Designing a nanobody against a cold shock domain

The target was a cold shock domain-containing protein, or one domain of it: MKGTVKFFNEMKGFGFIAAEDGKEYFVHQSDLEEGLRLSEDDTVVFDVEEGDRGPKATNVKKDDSAE

The starting binder was a 126-residue nanobody: QVQLVESGGGSVQAGGSLRLSCAASGNTLSNMLVGWFRQAPGKEREGVAALISSSGSTYYADSVKGRFTVSLDNAKNTVYLQMNSLKPEDTALYYCAAGEYYSPSGLFWGEVYDYWGQGTQVTVSA

Modelled complex:
């Protein structure tokens, strides 16, 4: 799934992704590709997990196709 | 800077009721996300209820929906959790938490909350 980083706080280790399906997904820094650093408005691809806490993004990578 | 202090915990028999209080100091809760979490022995901490102070919207975990009610008294800067029809499965250390509201998807992610109380124990015996 594709989305745009709404924000990411490196000190707190979490953020939210505004996805193309109209939902927002929680992202924890441990679910980022190794070495990846996110900034507001970065375009990303990710997998979706639904759960009792709400929707979560996993395997988060930058979307290199937007060259 | 917000400091949170829970009270009202205790022991009750199944079917009983308790009201937890969370008094805030240092800043007002009126523009914050406020949540109640709980952790039973050997289990992960879980979200129980959340209140978005600016809109008054409330959200509940399915396991407590219809039994628990979260509310805010702005004048006292205190959030409450009314717990009715208590079950032994509700036995846990209950935490009050406050943070910024980012997304309706973030209400039960503990990482979203900046401030936490020390917790108050609720024990429900059969």
């Amino acid at each position: 799934m594709k989305g745009t980083v709404k924000f990411f706080n490196e000190m707190k280790g979490f953020g939210f992704i505004a996805a193309e399906d109209g939902k927002e997904y929680f992202v924890h820094q441990s679910d980022l590709e190794e070495g990846l650093r996110l900034s507001e408005d970065d375009t990303v691809v990710f997998d979706v997990e639904e759960g009792d806490r709400g929707p979560k993004a996993t395997n988060v990578k930058k979307d290199d196709s937007a060259e | 800077q917000v400091q949170l202090v829970e009270s009202g915990g205790g022991s009750v028999q199944a079917g009983g009721s308790l009201r937890l209080s969370c008094a805030a100091s240092g800043n007002t809760l009126s523009n914050m996300l406020v949540g109640w979490f709980r952790q039973a022995p050997g289990k992960e901490r879980e979200g129980v209820a959340a209140l978005i102070s600016s809109s008054g919207s409330t959200y509940y975990a399915d396991s407590v929906k219809g039994r628990f009610t979260v509310s805010l008294d702005n004048a006292k800067n205190t959030v409450y959790l009314q717990m009715n029809s208590l079950k032994p499965e509700d036995t846990a250390l209950y935490y009050c938490a406050a943070g910024e509201y980012y997304s309706p998807s973030g209400l039960f992610w503990g990482e979203v909350y900046d401030y936490w109380g020390q917790g108050t124990q609720v024990t429900v015996s059969a």

The site centred on the target's strand residues F7, F14, F16 and F26, bordered by K6, E24, H28, P55, K56 and the loop residues K12 and R53. The binder met it through CDR3, plus a salt bridge from framework E44 to target R53. Numbering is sequential along each chain, not by an antibody scheme, and positions from 100 upward are always the binder's. All structures and outcomes here were computed rather than measured. Each step edited the best design so far, the baseline.

The first step was S30R/S103Y/W109R, which according to the structural model greatly decreased binding. Binder S30, in CDR1, had no stable contact, but S103 had hydrogen-bonded to target E24, and W109 had rested on target F26, R53 and K56. No reliable pose emerged, and no single edit could be blamed.

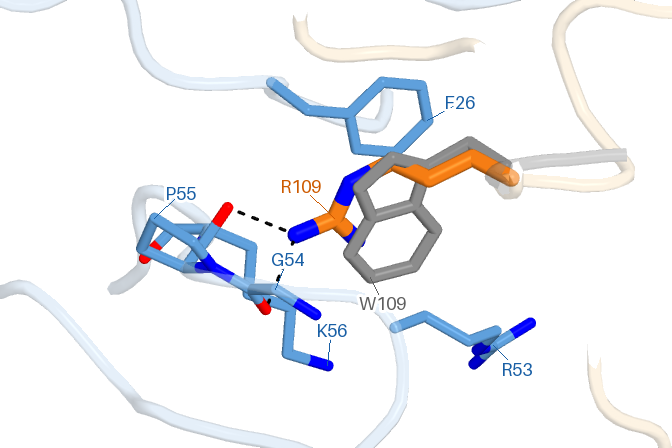
W109R beside target F26, R53 and K56, with the old side chain gray, the new one orange and target residues blue. Dashes in these pictures mark polar contacts in a single prediction; the description keeps to bonds found in a majority of the models.

Next came V112Y, a large predicted regression from the baseline. V112 had nestled against target F14, F16 and F26. The variant could not be placed with confidence; tyrosine was probably too bulky for that space.

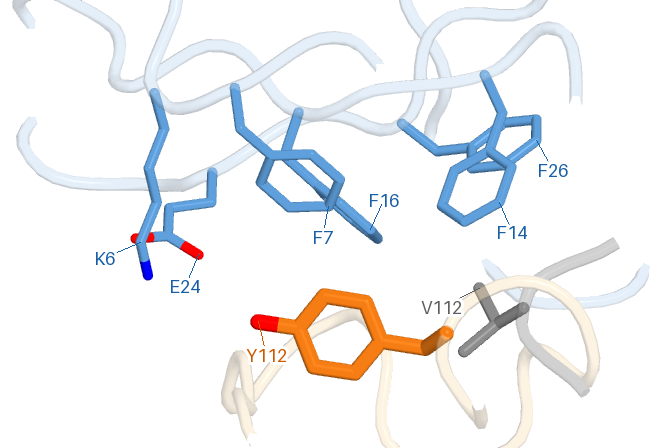
V112Y with target F14, F16 and F26.

Engineered into the baseline, Y102F/P104M/E111P sharply loosened modelled binding. Y102 had lain on target F7, F14 and F16, P104 had grazed E24, and E111 had met F14, F26 and H28. Removing one proline and adding another may have reshaped CDR3, though there was no dependable pose to show it.

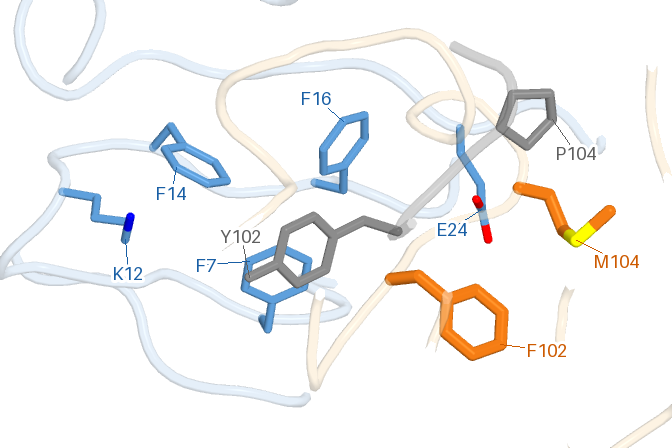
Y102F and P104M with target F7, F14, F16 and E24.

S105P/F108L/D114Y was expected to weaken the complex severely. Proline could not keep the hydrogen bond from S105 to the backbone of target E24, leucine removed a ring from target R53, and tyrosine lacked the charge that paired with target K12. The new arrangement was uncertain.

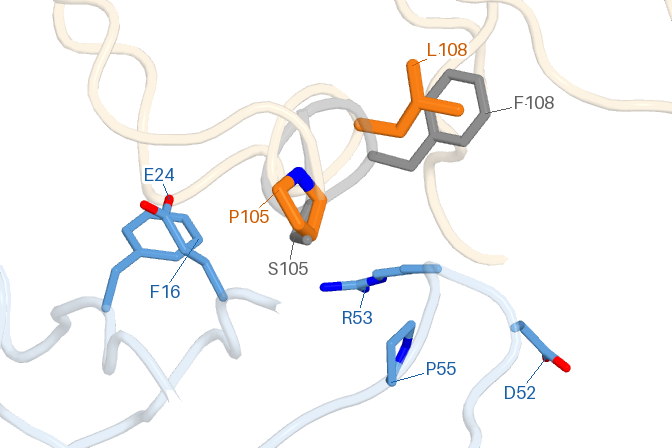
S105P and F108L with target E24, R53 and P55.

Following Y102H, the binder was predicted to bind more strongly, and the edit was carried forward. Histidine kept the backbone hydrogen bond to target K6 and the packing against F7, F14 and F16, while S105 gained contact with target E24. The smaller ring may have let the loop settle better, although the contacts changed little.

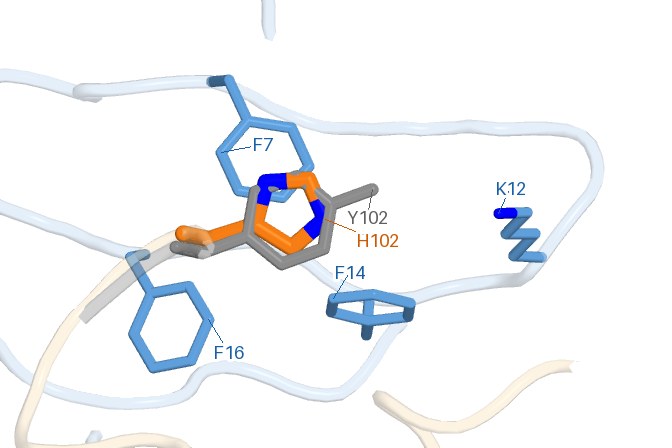
Y102H with target F7, F14 and F16.

With H102L/S103M/F108S in place, computed binding was far weaker than for the new baseline. The edits took one ring off the target's phenylalanines and another off its R53, and removed the hydroxyl bonded to its E24. No credible pose remained, and any of these losses could have mattered.

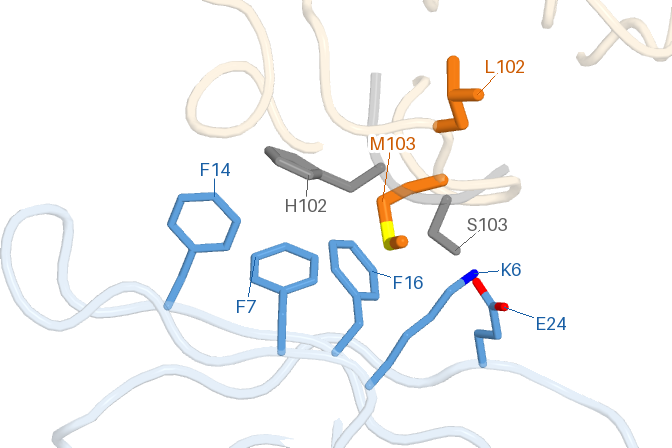
S103M and H102L with target F7, F16 and E24.

In the model, S103Q alone greatly decreased binding. Serine had touched target F16 while hydrogen-bonding to E24. Glutamine can also donate a hydrogen bond, yet gave no settled pose, suggesting that this position needed a short side chain.

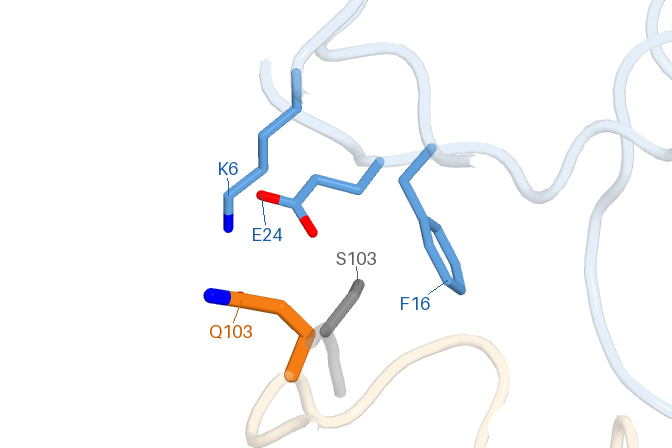
S103Q with target K6, F16 and E24.

The step to D114M was a predicted regression from the baseline. The salt bridge to target K12 disappeared, and methionine found no lasting partner. Packing shifted elsewhere too, with H102 losing target F14 and E111 trading F26 for F14. The missing charge was the simplest explanation.

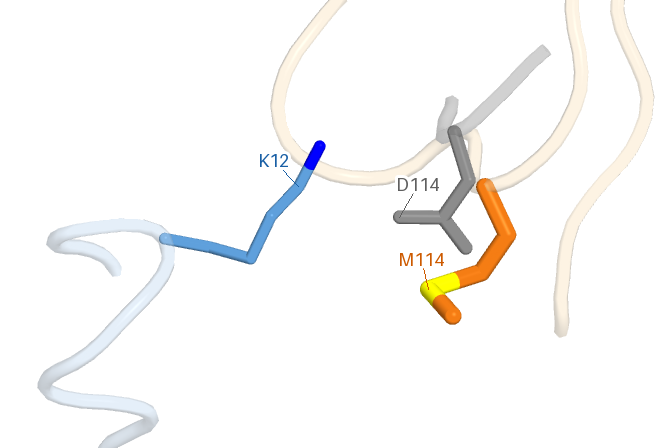
D114M with target K12.

Built into the baseline, S105M/G106E/W109Q loosened predicted binding drastically, leaving no trustworthy pose. S105 had sat against target E24 and P55, and G106 had brushed F16, so longer side chains may have crowded the strands. Glutamine also gave up the broad ring that had covered target F26, R53 and K56.

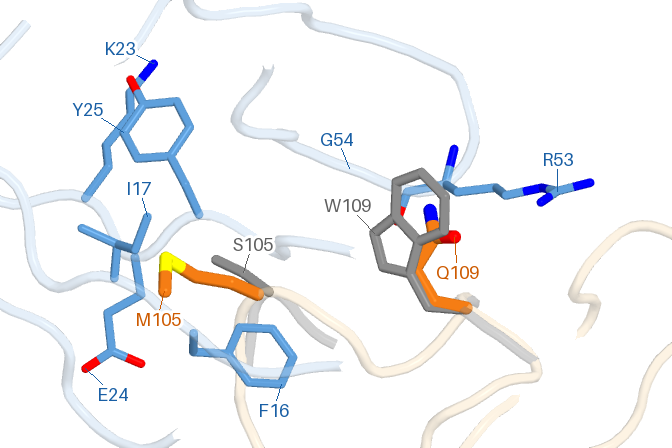
S105M and W109Q laid onto the earlier design's pose, with target F16, E24, Y25 and R53.

S105A/W109Y/G110E was expected to strengthen the complex, and all three edits joined the baseline. A105 lost serine's hydrogen bond but fitted against target F16, E24 and Y25. Y109 kept a ring on target F26 and R53, and hydrogen-bonded to the backbone of G54 instead of R53. E110 made no stable contact, while E111 gained target F14 and V112 lost F16. A better fit at 105 or 109 was plausible, but no edit was tested alone.

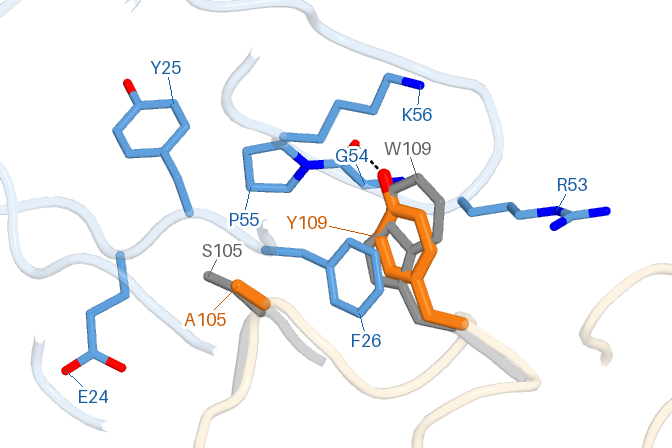
W109Y and S105A with target E24, Y25, F26, R53 and G54.

After V34L, the binder was predicted to bind about as strongly as before. Neither side chain at this CDR1 position engaged the target, and the edit was not kept.

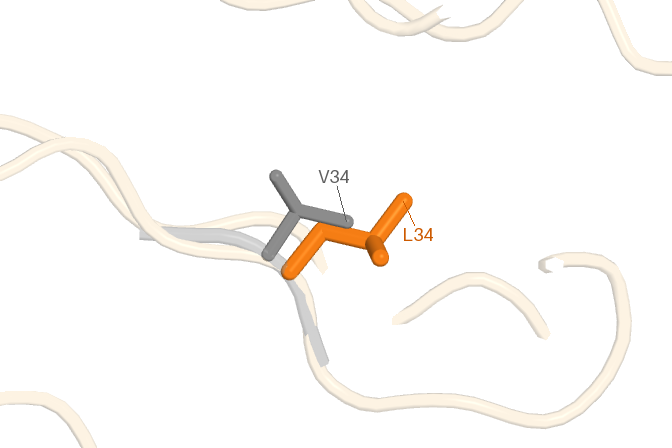
Binder edit V34L, with no target residue near enough to draw.

With S53A in the binder's CDR2, modelled binding was about the same as for the baseline. This position also had no regular target contact before or after, and serine stayed.

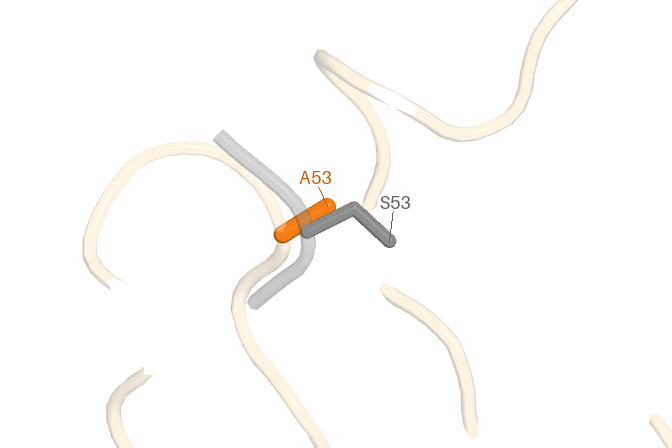
Binder edit S53A, with no target residue in drawing range.

According to the model, E100R greatly decreased binding. Neither residue held a contact with the target, yet H102 lost its hydrogen bond to target K6 and its packing on F7 and F16. New contacts, Y101 with target F7, E111 with K12 and V112 with F16, did not compensate. Reversing a charge near a lysine-bordered site may have displaced the loop.

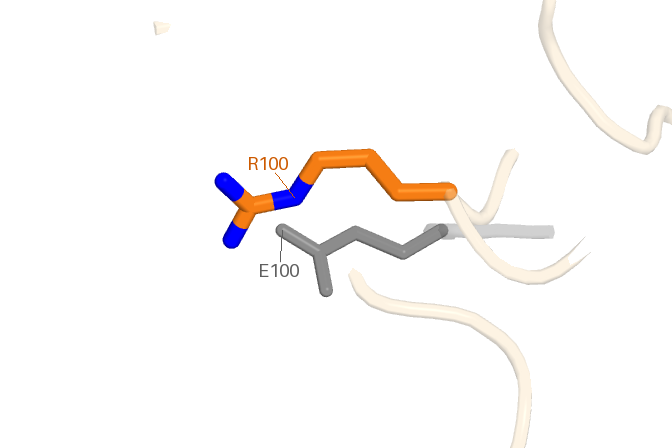
Binder edit E100R, with no target residue close enough to show.

G106M/Y109I/V112I was a steep computed regression, with no convincing pose. It removed the ring and hydroxyl that Y109 presented to target F26, R53 and G54, and added bulk beside target F16 and F14. Lost contacts and crowding were both possible causes.

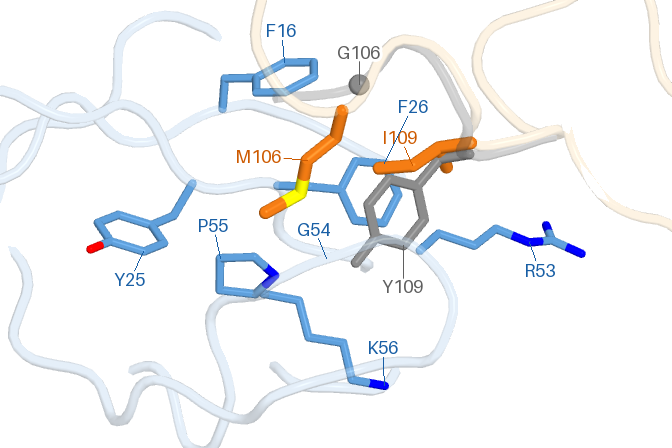
Y109I and G106M with target F16, F26, R53 and G54.

Introduced together, F108W/Y109T/D114S loosened predicted binding a great deal. W108 only skimmed target R53, and S114 scarcely reached K12. T109 retained target F26 but lost R53 and G54, while E111 came away from F14 and F26. The hold on both target loops had thus thinned at once.

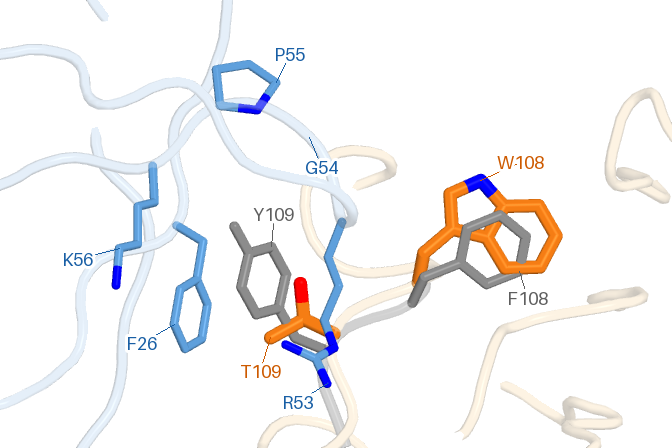
Y109T and F108W with target F26, R53 and G54.

Y109S was expected to weaken the complex greatly, and its pose was unresolved. This step isolated position 109: serine kept a hydroxyl, but presumably could neither cover target F26 and R53 nor reach the backbone of G54.

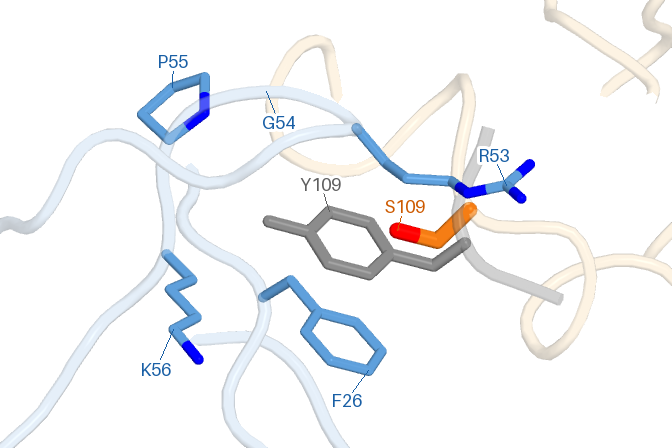
Y109S with target F26, R53 and G54.

Following H102N/S103G/A105S, the binder was predicted to bind far more weakly. N102 kept only target F16, G103 lost its contacts, and Y109 let go of G54. S105 hydrogen-bonded to the backbone of target E24 and F26, and E111 to H28, but these polar gains apparently could not offset the losses.

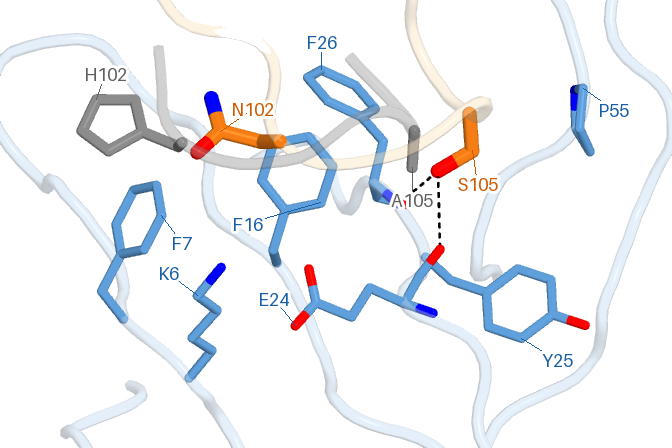
A105S and H102N with target F7, F16, E24 and F26.

With H102Y/S103P/E110S in place, computed binding was far weaker than for the baseline. Y102 covered target F7, F14 and F16 and hydrogen-bonded to K12, which also gained a salt bridge from E100, but the backbone bond to target K6 was gone. P103 touched target F16 and E24 without a hydrogen bond, and position 110 remained unengaged. Since the starting design had accommodated Y102, proline was a likely but unproven cause.

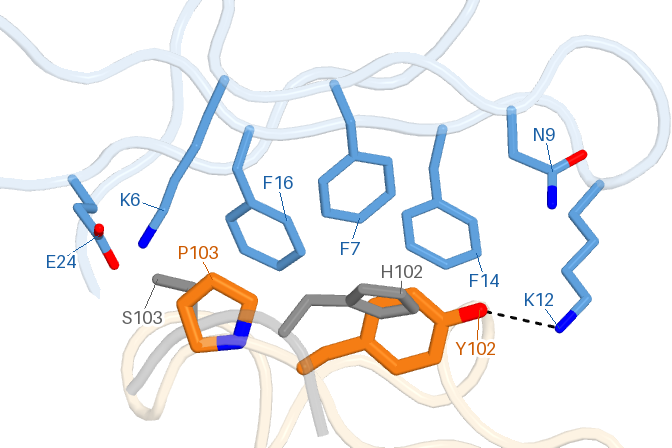
H102Y and S103P with target K6, F7, K12, F16 and E24.

The best design overall carried Y102H/S105A/W109Y/G110E, and its interface was predicted with moderate confidence: QVQLVESGGGSVQAGGSLRLSCAASGNTLSNMLVGWFRQAPGKEREGVAALISSSGSTYYADSVKGRFTVSLDNAKNTVYLQMNSLKPEDTALYYCAAGEYHSPAGLFYEEVYDYWGQGTQVTVSA

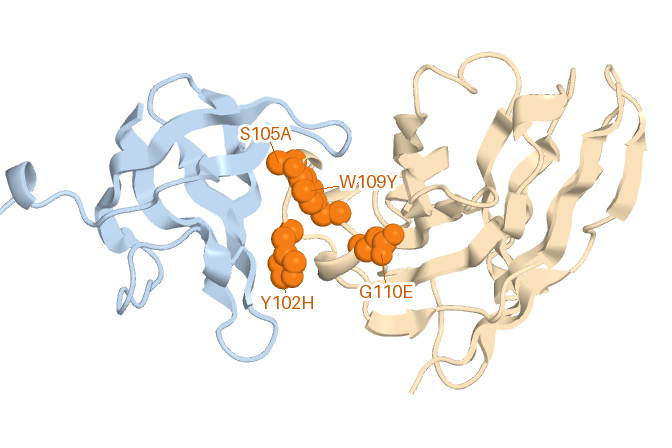
The final complex, with the target pale blue, the binder pale orange and side chains changed from the start as orange spheres.

Against this target, the predictions favored a CDR3 that laid two rings on the exposed phenylalanines: histidine at 102, over target F7 and F16 with a backbone bond to K6, and an aromatic at 109 spanning F26 and R53, tyrosine in the best design. Around them they favored small residues: serine at 103 to bond with target E24, alanine at 105, and valine at 112 against F14. The best design also retained F108 on target R53, E111 across F14, F26 and H28, and salt bridges from binder E44 and D114 to target R53 and K12, respectively. The predictions argued against bulk at 103 or 112, losing the ring at 109, neutralizing 114, and arginine at 100, even though that position made no direct contact.